# Side-chain replacements in a nanobody against a HicB-like antitoxin

The target was a HicB-like antitoxin of toxin-antitoxin system domain-containing protein.

Target sequence: MEYTAILHPAEEGGYWAEVPALPGCFSQGENIEQTLANVREAIEAHLEGLKQEGREFPAEGGLVFAKVEITSP

Starting nanobody sequence, numbered sequentially: QVQLVESGGALVQPGGSLRLSCAASGFISSILVTRWYRQAPGKEREWVAGILSRNGITSYEDSVEGRFTISRDDARNTVYLQMNSLKPEDTAVYYCAALVRRRSGRLKDYWGQGTQVTVSS

Here is the predicted structure of the unmutated complex.
Amino acid sequence: MEYTAILHPAEEGGYWAEVPALPGCFSQGENIEQTLANVREAIEAHLEGLKQEGREFPAEGGLVFAKVEITSP
Amino acid sequence: QVQLVESGGALVQPGGSLRLSCAASGFISSILVTRWYRQAPGKEREWVAGILSRNGITSYEDSVEGRFTISRDDARNTVYLQMNSLKPEDTAVYYCAALVRRRSGRLKDYWGQGTQVTVSS
């Protein structure tokens, strides 16, 4: 089972992460590898919480990431 | 290992404002993220806002963005939720939650007991 994580560079260095299918599931780290490890654990904690509440795990909808070429304004 | 105590819930009129507090104690240096959730009667608990401990970046659920502000006071180990332009649909028990790295190295959520907010004319 997989969930998409979006990692954002932080101004002070390192990254923070959010998980679109899991509102409120955030994490952070000093580098990409640490941030990915932390968000995996955050996802696991979030899902364990849902399980304890008797709630279904959210399905991730289809996501498309694309670069759109533009003309300089 | 981490204890969270919410306070500030009250009865307010529509359009009013209220500030909630979440005071943290115990092993607070391991908190990565503090969030507010709310649960209305007969509904599932839903996320409202979150703040990252390290860099202070904030995020909000769509229905509260622009009306609610999450912030923190590191000297008091307290996270706040300023709620403006309150609506009847904001009526709920509000909970704070902290994602904490335990000594085992694993992350776990710790929850407060909740504080009641009622928005009624």

All structures and binding effects described here were predicted by computation, and none was measured in a laboratory.

## 1. N55R and L99V

Computed against the starting design, the first parent, N55R with L99V was negative for binding. In the parent, Asn55 of CDR2 hydrogen-bonded to target Glu12, and Leu99 of CDR3 rested on target Ala42. The variant could not be placed reliably on the target, so neither replacement could be singled out.

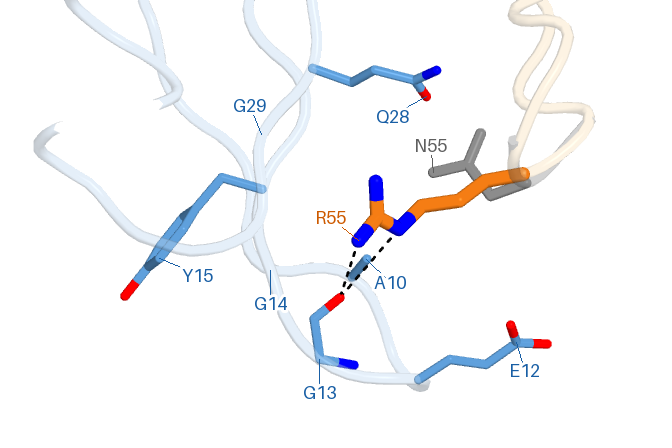
N55R near target Glu12, Tyr15 and Gln28, with the old side chain gray, the new one orange and target residues blue. These views use one predicted model apiece and draw its polar contacts as dashes; some don't hold up in repeat predictions, and the text doesn't count them.

## 2. V33T and N55G

Modelled with the target, the V33T/N55G variant seemed a stronger binder and became the parent. Thr33 of CDR1, similar in shape to valine, stayed against target Phe26. Gly55 hydrogen-bonded to target Glu12 through its backbone, and neighbouring Arg54 gained a backbone hydrogen bond to target Gln28. Glycine's flexibility may have let CDR2 settle, although the replacements were not tested separately.

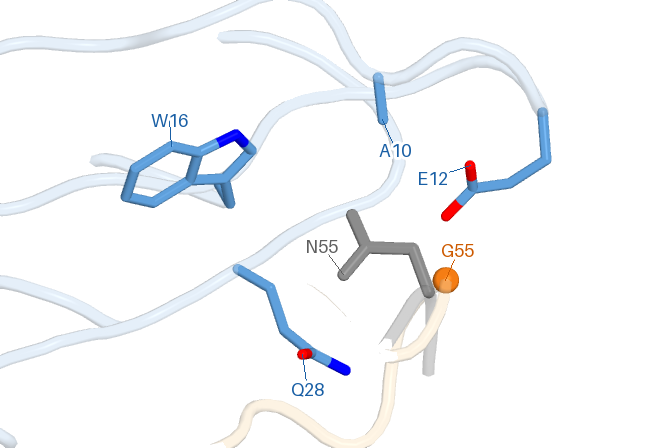
N55G beside target Ala10, Glu12, Trp16 and Gln28.

## 3. R54L, I57W and L107Y

Prediction placed R54L, I57W and L107Y together below the parent. Leu54 stayed on target Gln28 but lost arginine's salt bridge to target Glu12 and hydrogen bond to the Gly13 backbone. Trp57 spanned target Trp16 and Phe26, while Tyr107 in CDR3 exchanged packing on target Asn38 for a hydrogen bond. The new contacts apparently did not repay the losses.

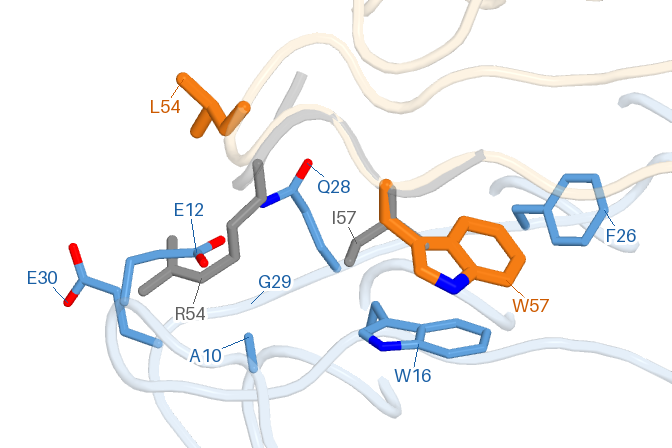
R54L and I57W with target Glu12, Trp16, Phe26 and Gln28.

## 4. L52V, G105Y and L107Y

The computed effect of L52V, G105Y and L107Y on binding was negative. In CDR2, the shorter Val52 retained target Phe26 and Gln28 but no longer reached Trp16. Tyr105 found no lasting partner, and Tyr107 lost leucine's contact with target Asn38. Binder Arg54 and Arg101 also lost polar contacts, so the cost may have been spread across both loops.

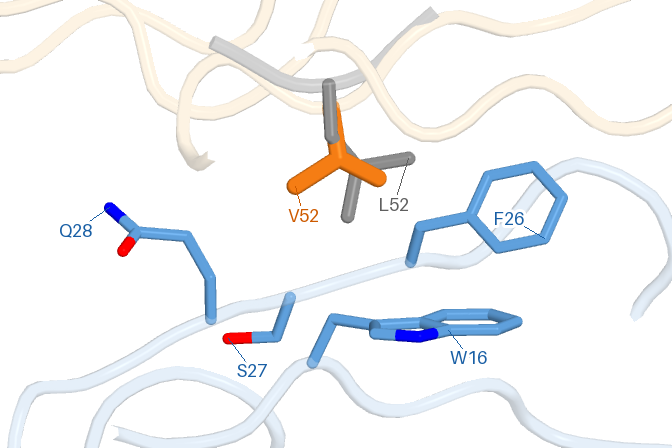
L52V among target Trp16, Phe26, Ser27 and Gln28.

## 5. R54N, I57P and R106G

The R54N/I57P/R106G variant appeared a weaker binder in the modelled complex. Asn54 hydrogen-bonded to the backbone of target Tyr15, and Pro57 still met target Trp16. However, removing the arginines cost salt bridges to target Glu12 and Glu41, and binder Leu52 left target Phe26. Any of these losses may have contributed.

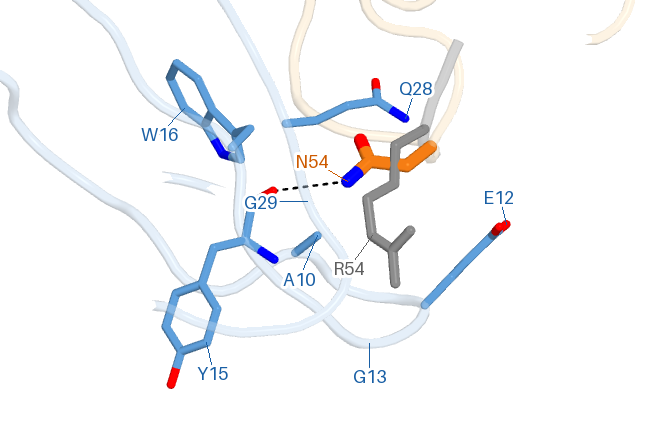
R54N near target Glu12, Gly13, Tyr15 and Gln28.

## 6. L32D, R54S and L99N

L32D, R54S and L99N together ranked below the parent in predicted binding. In CDR1, Asp32 traded leucine's contact with target Asn38 for hydrogen bonds to target Ser27 and Gln28. Ser54, however, lost the links to target Glu12 and Gly13, and polar Asn99 only grazed target Ala42, which plausibly outweighed the new bonds.

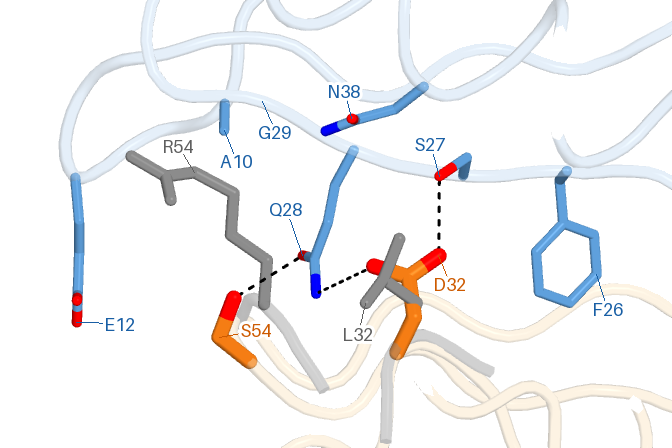
R54S and L32D with target Glu12, Ser27, Gln28 and Asn38.

## 7. R35Y, G55A and L107I

Computed against the parent, R35Y, G55A and L107I were strongly negative for binding. The parent's Arg35 had hydrogen-bonded to the backbone of target Gly24, Gly55 had bonded to target Glu12, and Leu107 had lain on target Asn38 and Glu41. No dependable complex emerged to show which change mattered.

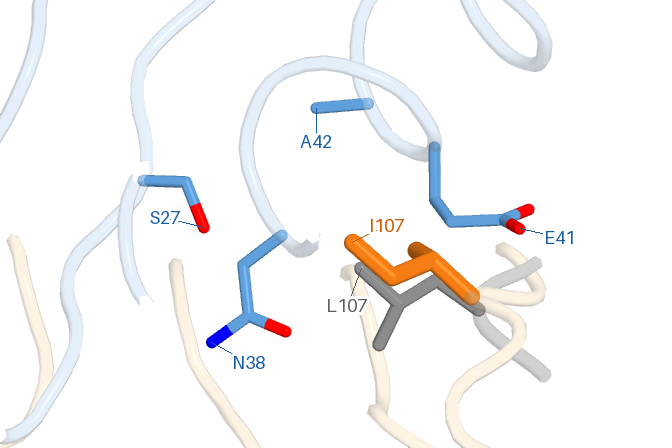
L107I beside target Ser27, Asn38, Glu41 and Ala42.

## 8. L32Y, L52Y and R101S

When modelled, the L32Y/L52Y/R101S variant seemed a far weaker binder. Binder Leu52 had fitted among target Trp16, Phe26 and Gln28, while Leu32 and Arg101 had both met target Asn38. Two bulky tyrosines may have crowded this surface, but the variant's placement was too uncertain to confirm it.

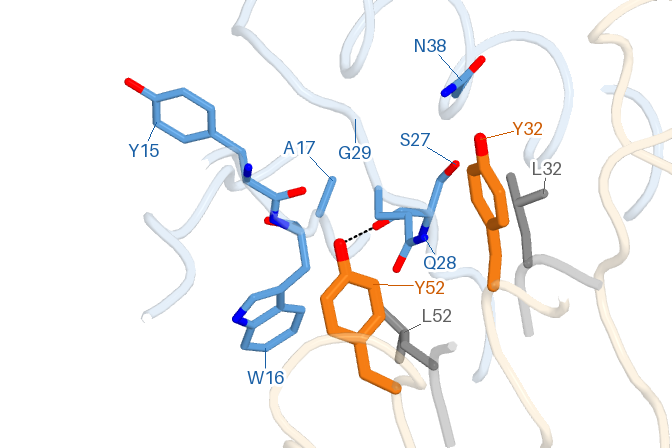
L52Y and L32Y near target Trp16, Ser27, Gln28 and Asn38.

## 9. R54V, I57T and L107F

Prediction put R54V, I57T and L107F above the parent, and all three were carried forward. Val54 kept only packing against target Gln28, and Thr57 remained on target Trp16. Phe107 covered Ala42 as well as Asn38 and Glu41 of the target helix, while binder Arg106 gained a salt bridge to target Glu44. The broad nonpolar ring was a plausible contributor, and arginine's polar contacts at position 54 were dispensable in this combination.

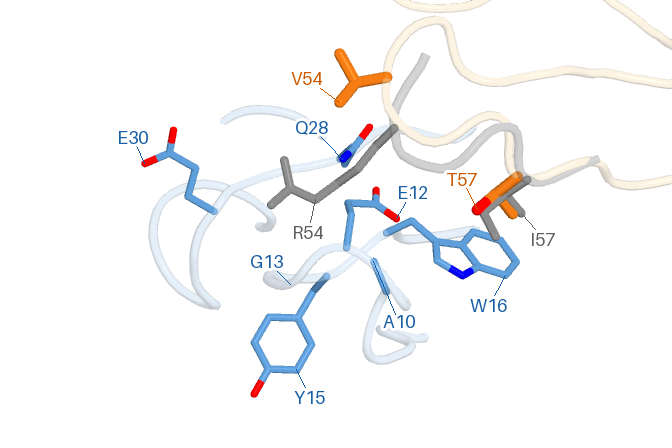
R54V and I57T with target Glu12, Trp16 and Gln28.

## 10. V54Q and R106Y

V54Q with R106Y was computed to be strongly negative for binding. Glutamine put a longer, polar side chain where Val54 had touched target Gln28, and tyrosine removed the charge that had paired Arg106 with target Glu41 and Glu44. Without a reliable model of the complex, the cause stayed open.

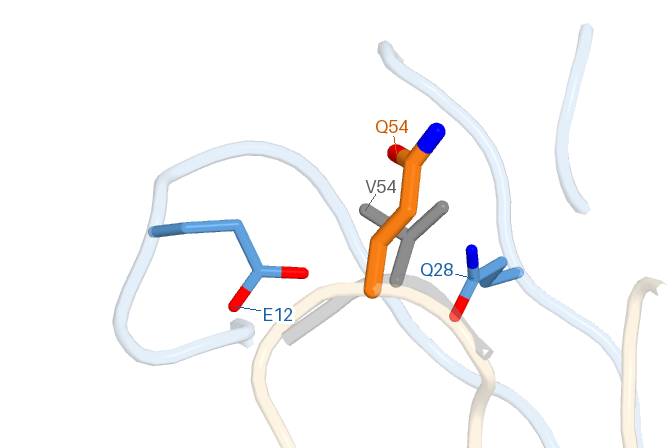
V54Q beside target Glu12 and Gln28.

## 11. R35L and G55A

The modelled R35L/G55A variant was seemingly a much weaker binder. No convincing binding geometry was found. The parent's Arg35 had bonded to the backbone of target Gly24 and leaned on target Phe26, whereas Gly55 had scarcely reached target Glu12. Leucine's side chain cannot donate that bond, but alanine, also present in variant 7, could not be excluded as a cause.

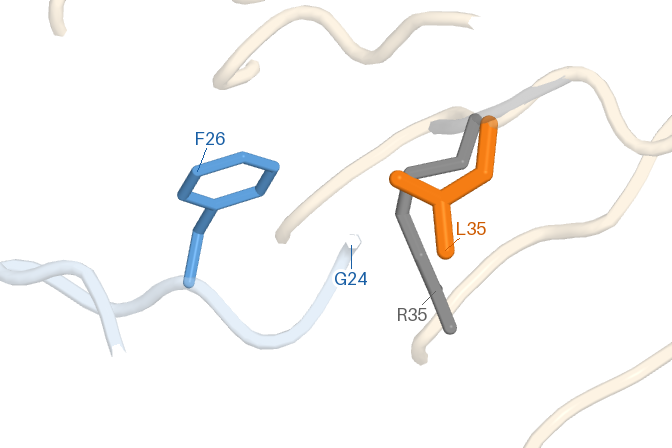
R35L beside target Gly24 and Phe26.

## 12. L32D, G55L and T57I

L32D, G55L and T57I ranked above the parent in predicted binding and formed the new parent. Where Leu32 had lacked a stable partner, Asp32 hydrogen-bonded to target Ser27 and Gln28. Leu55 nestled against target Ala10, Trp16 and Gln28 and added a backbone hydrogen bond to the last, while Ile57 kept the contact with target Trp16. Polar pairing and added nonpolar cover on the target strands probably both helped.

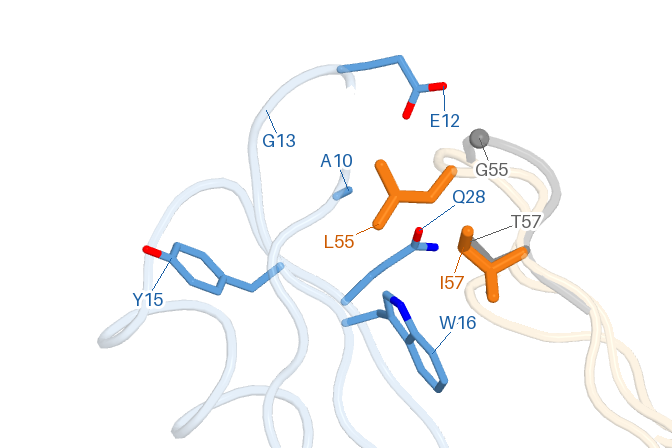
G55L and T57I with target Ala10, Glu12, Trp16 and Gln28.

## 13. D32L, L52H and D109F

The computed effect of D32L, L52H and D109F on binding was strongly negative. Leu32 could not reproduce aspartate's side-chain hydrogen bonds, and His52 brought a polar ring where leucine had met target Trp16, Ser27 and Gln28. Binder Asp109 had only brushed target Ala45. The variant had no trustworthy placement, so these possible causes were inferred from the parent.

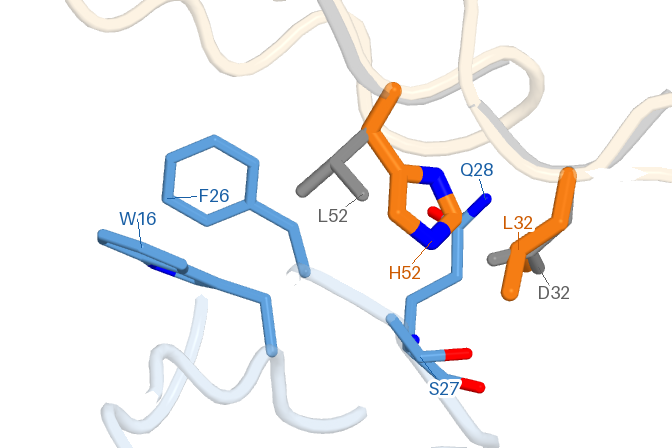
L52H and D32L, laid onto the parent's pose, near target Trp16, Phe26, Ser27 and Gln28.

## 14. R101H, G105K and F107H

In the modelled complex, the R101H/G105K/F107H variant seemed about equal as a binder, and the parent was retained. His101 lost arginine's bonds to target Asn38 and Glu41, and Lys105 made no persistent contact. His107 held only target Glu41, through packing and a backbone hydrogen bond. The contacts did not explain why these losses cost so little.

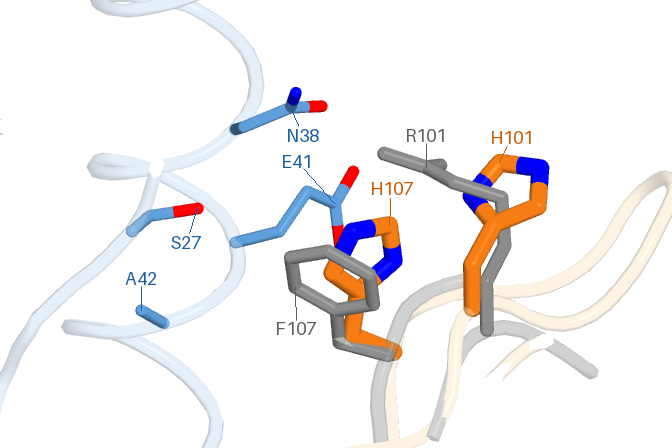
F107H and R101H with target Asn38, Glu41 and Ala42.

## 15. L55H, R106N and F107N

Prediction placed L55H, R106N and F107N below the parent. His55 gained a hydrogen bond to target Glu12 but left Trp16, and Asn107 bonded to target Glu41 but left Asn38 and Ala42. Binder position 106 was marginal before and after. The new polar contacts seemed a poor exchange for nonpolar packing, although binder Arg35 and Arg101 also lost bonds.

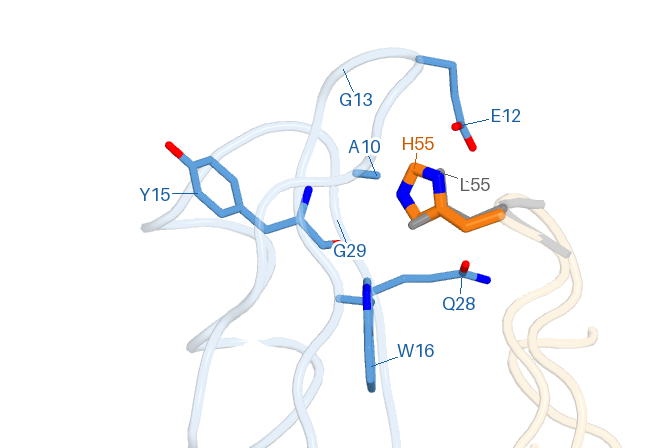
L55H among target Ala10, Glu12, Trp16 and Gln28.

## 16. D32A and F107T

Computed against the parent, D32A with F107T was negative for binding. Ala32 lost the hydrogen bonds to target Ser27 and Gln28. Thr107 bonded to target Glu41 but was presumably too small to cover Asn38 and Ala42 too. Either loss could have accounted for the decline.

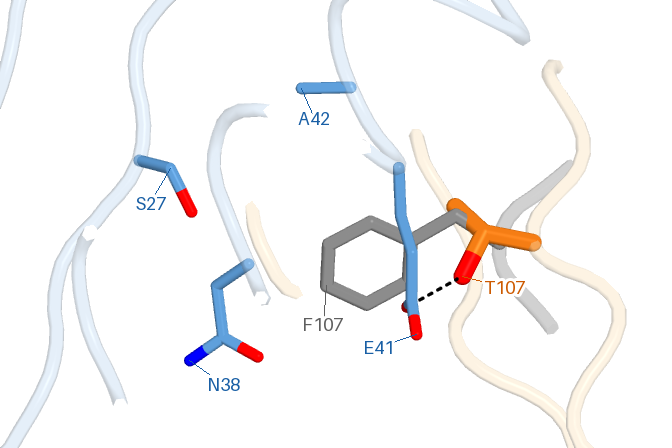
F107T beside target Asn38, Glu41 and Ala42.

## 17. R35T and V54N

As modelled, the R35T/V54N variant appeared a weaker binder. Thr35 lost the hydrogen bond to the backbone of target Gly24, probably for lack of reach, and Asn54 made only glancing contact with target Gln28, against which valine had packed. No new contact compensated.

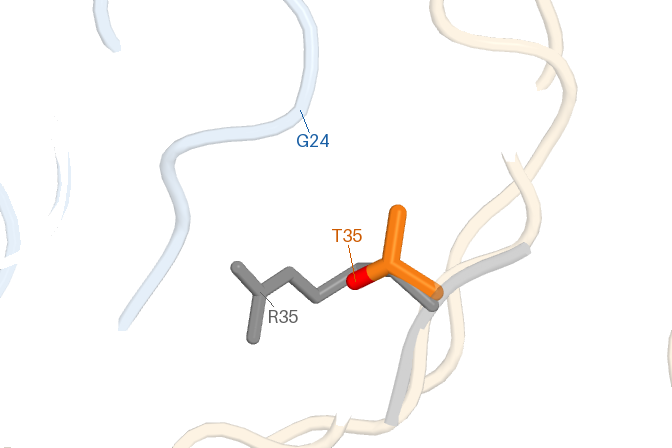
R35T near target Gly24.

## 18. L55N, F107H and D109F

L55N, F107H and D109F fell far below the parent in predicted binding. No reliable complex was obtained. Because His107 had been tolerated in variant 14, the likelier causes were the loss of Leu55 from target Ala10, Trp16 and Gln28, or the bulky Phe109 near target Ala45, shared with variant 13.

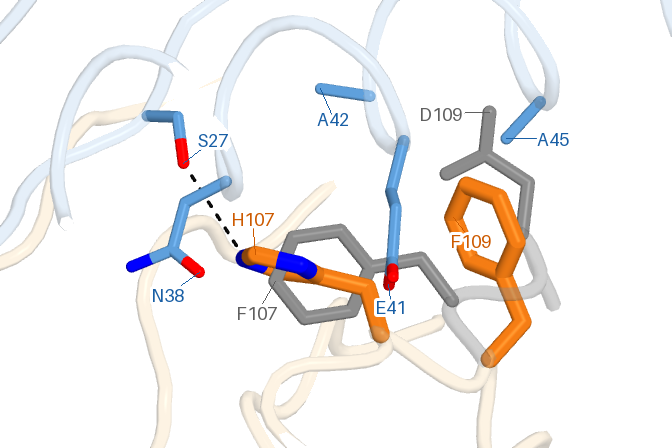
F107H and D109F with target Asn38, Glu41, Ala42 and Ala45.

## 19. D32L, L52F and F107L

D32L, L52F and F107L were computed to be strongly negative for binding. Leu32 touched target Asn38 instead of bonding to Ser27 and Gln28, and Leu107 fell short of target Ala42. Phe52 added contact with target Phe26, but binder Leu55 lost its backbone bond to target Gln28. The larger ring apparently could not offset the hydrogen bonds lost along this strand.

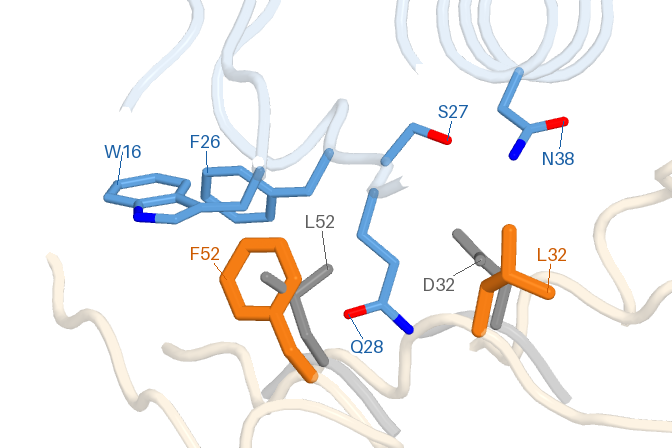
L52F and D32L with target Trp16, Phe26, Ser27, Gln28 and Asn38.

## The best design and the target's preferences

Variant 12 was the best design, with predicted binding far above that of the start, from which it differed by L32D, V33T, R54V, N55L and L107F.

Final sequence: QVQLVESGGALVQPGGSLRLSCAASGFISSIDTTRWYRQAPGKEREWVAGILSVLGITSYEDSVEGRFTISRDDARNTVYLQMNSLKPEDTAVYYCAALVRRRSGRFKDYWGQGTQVTVSS

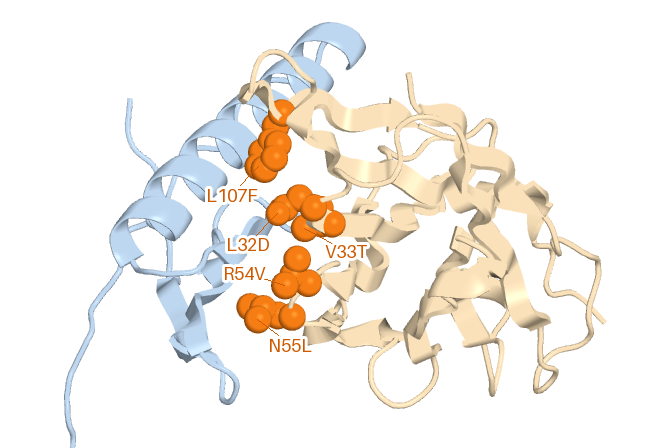
The final complex, with the target pale blue, the binder pale orange and side chains that differ from the start as orange spheres.

Along the target strands, the predictions favored a hydrogen-bond acceptor, Asp32, facing target Ser27 and Gln28, and aliphatic Leu52, Val54, Leu55 and Ile57 over target Trp16 and Gln28. They also favored a long donor, Arg35, reaching the backbone of target Gly24, and nonpolar Leu99 and Phe107 on the helix around target Ala42. Binder Thr33, Trp47 and Ser59 met target Phe26, while framework Glu44 and Arg45 paired with target Arg55 and Glu53, respectively; of these, only position 33 was varied.

Since replacements always came in groups, these preferences remained inferences. The predictions argued against replacing binder Arg35, Leu52 or Leu99, removing Asp32, or placing tyrosine or a small polar residue at 107 or phenylalanine at 109. They generally favored hydrogen bonds that were added without giving up close nonpolar packing.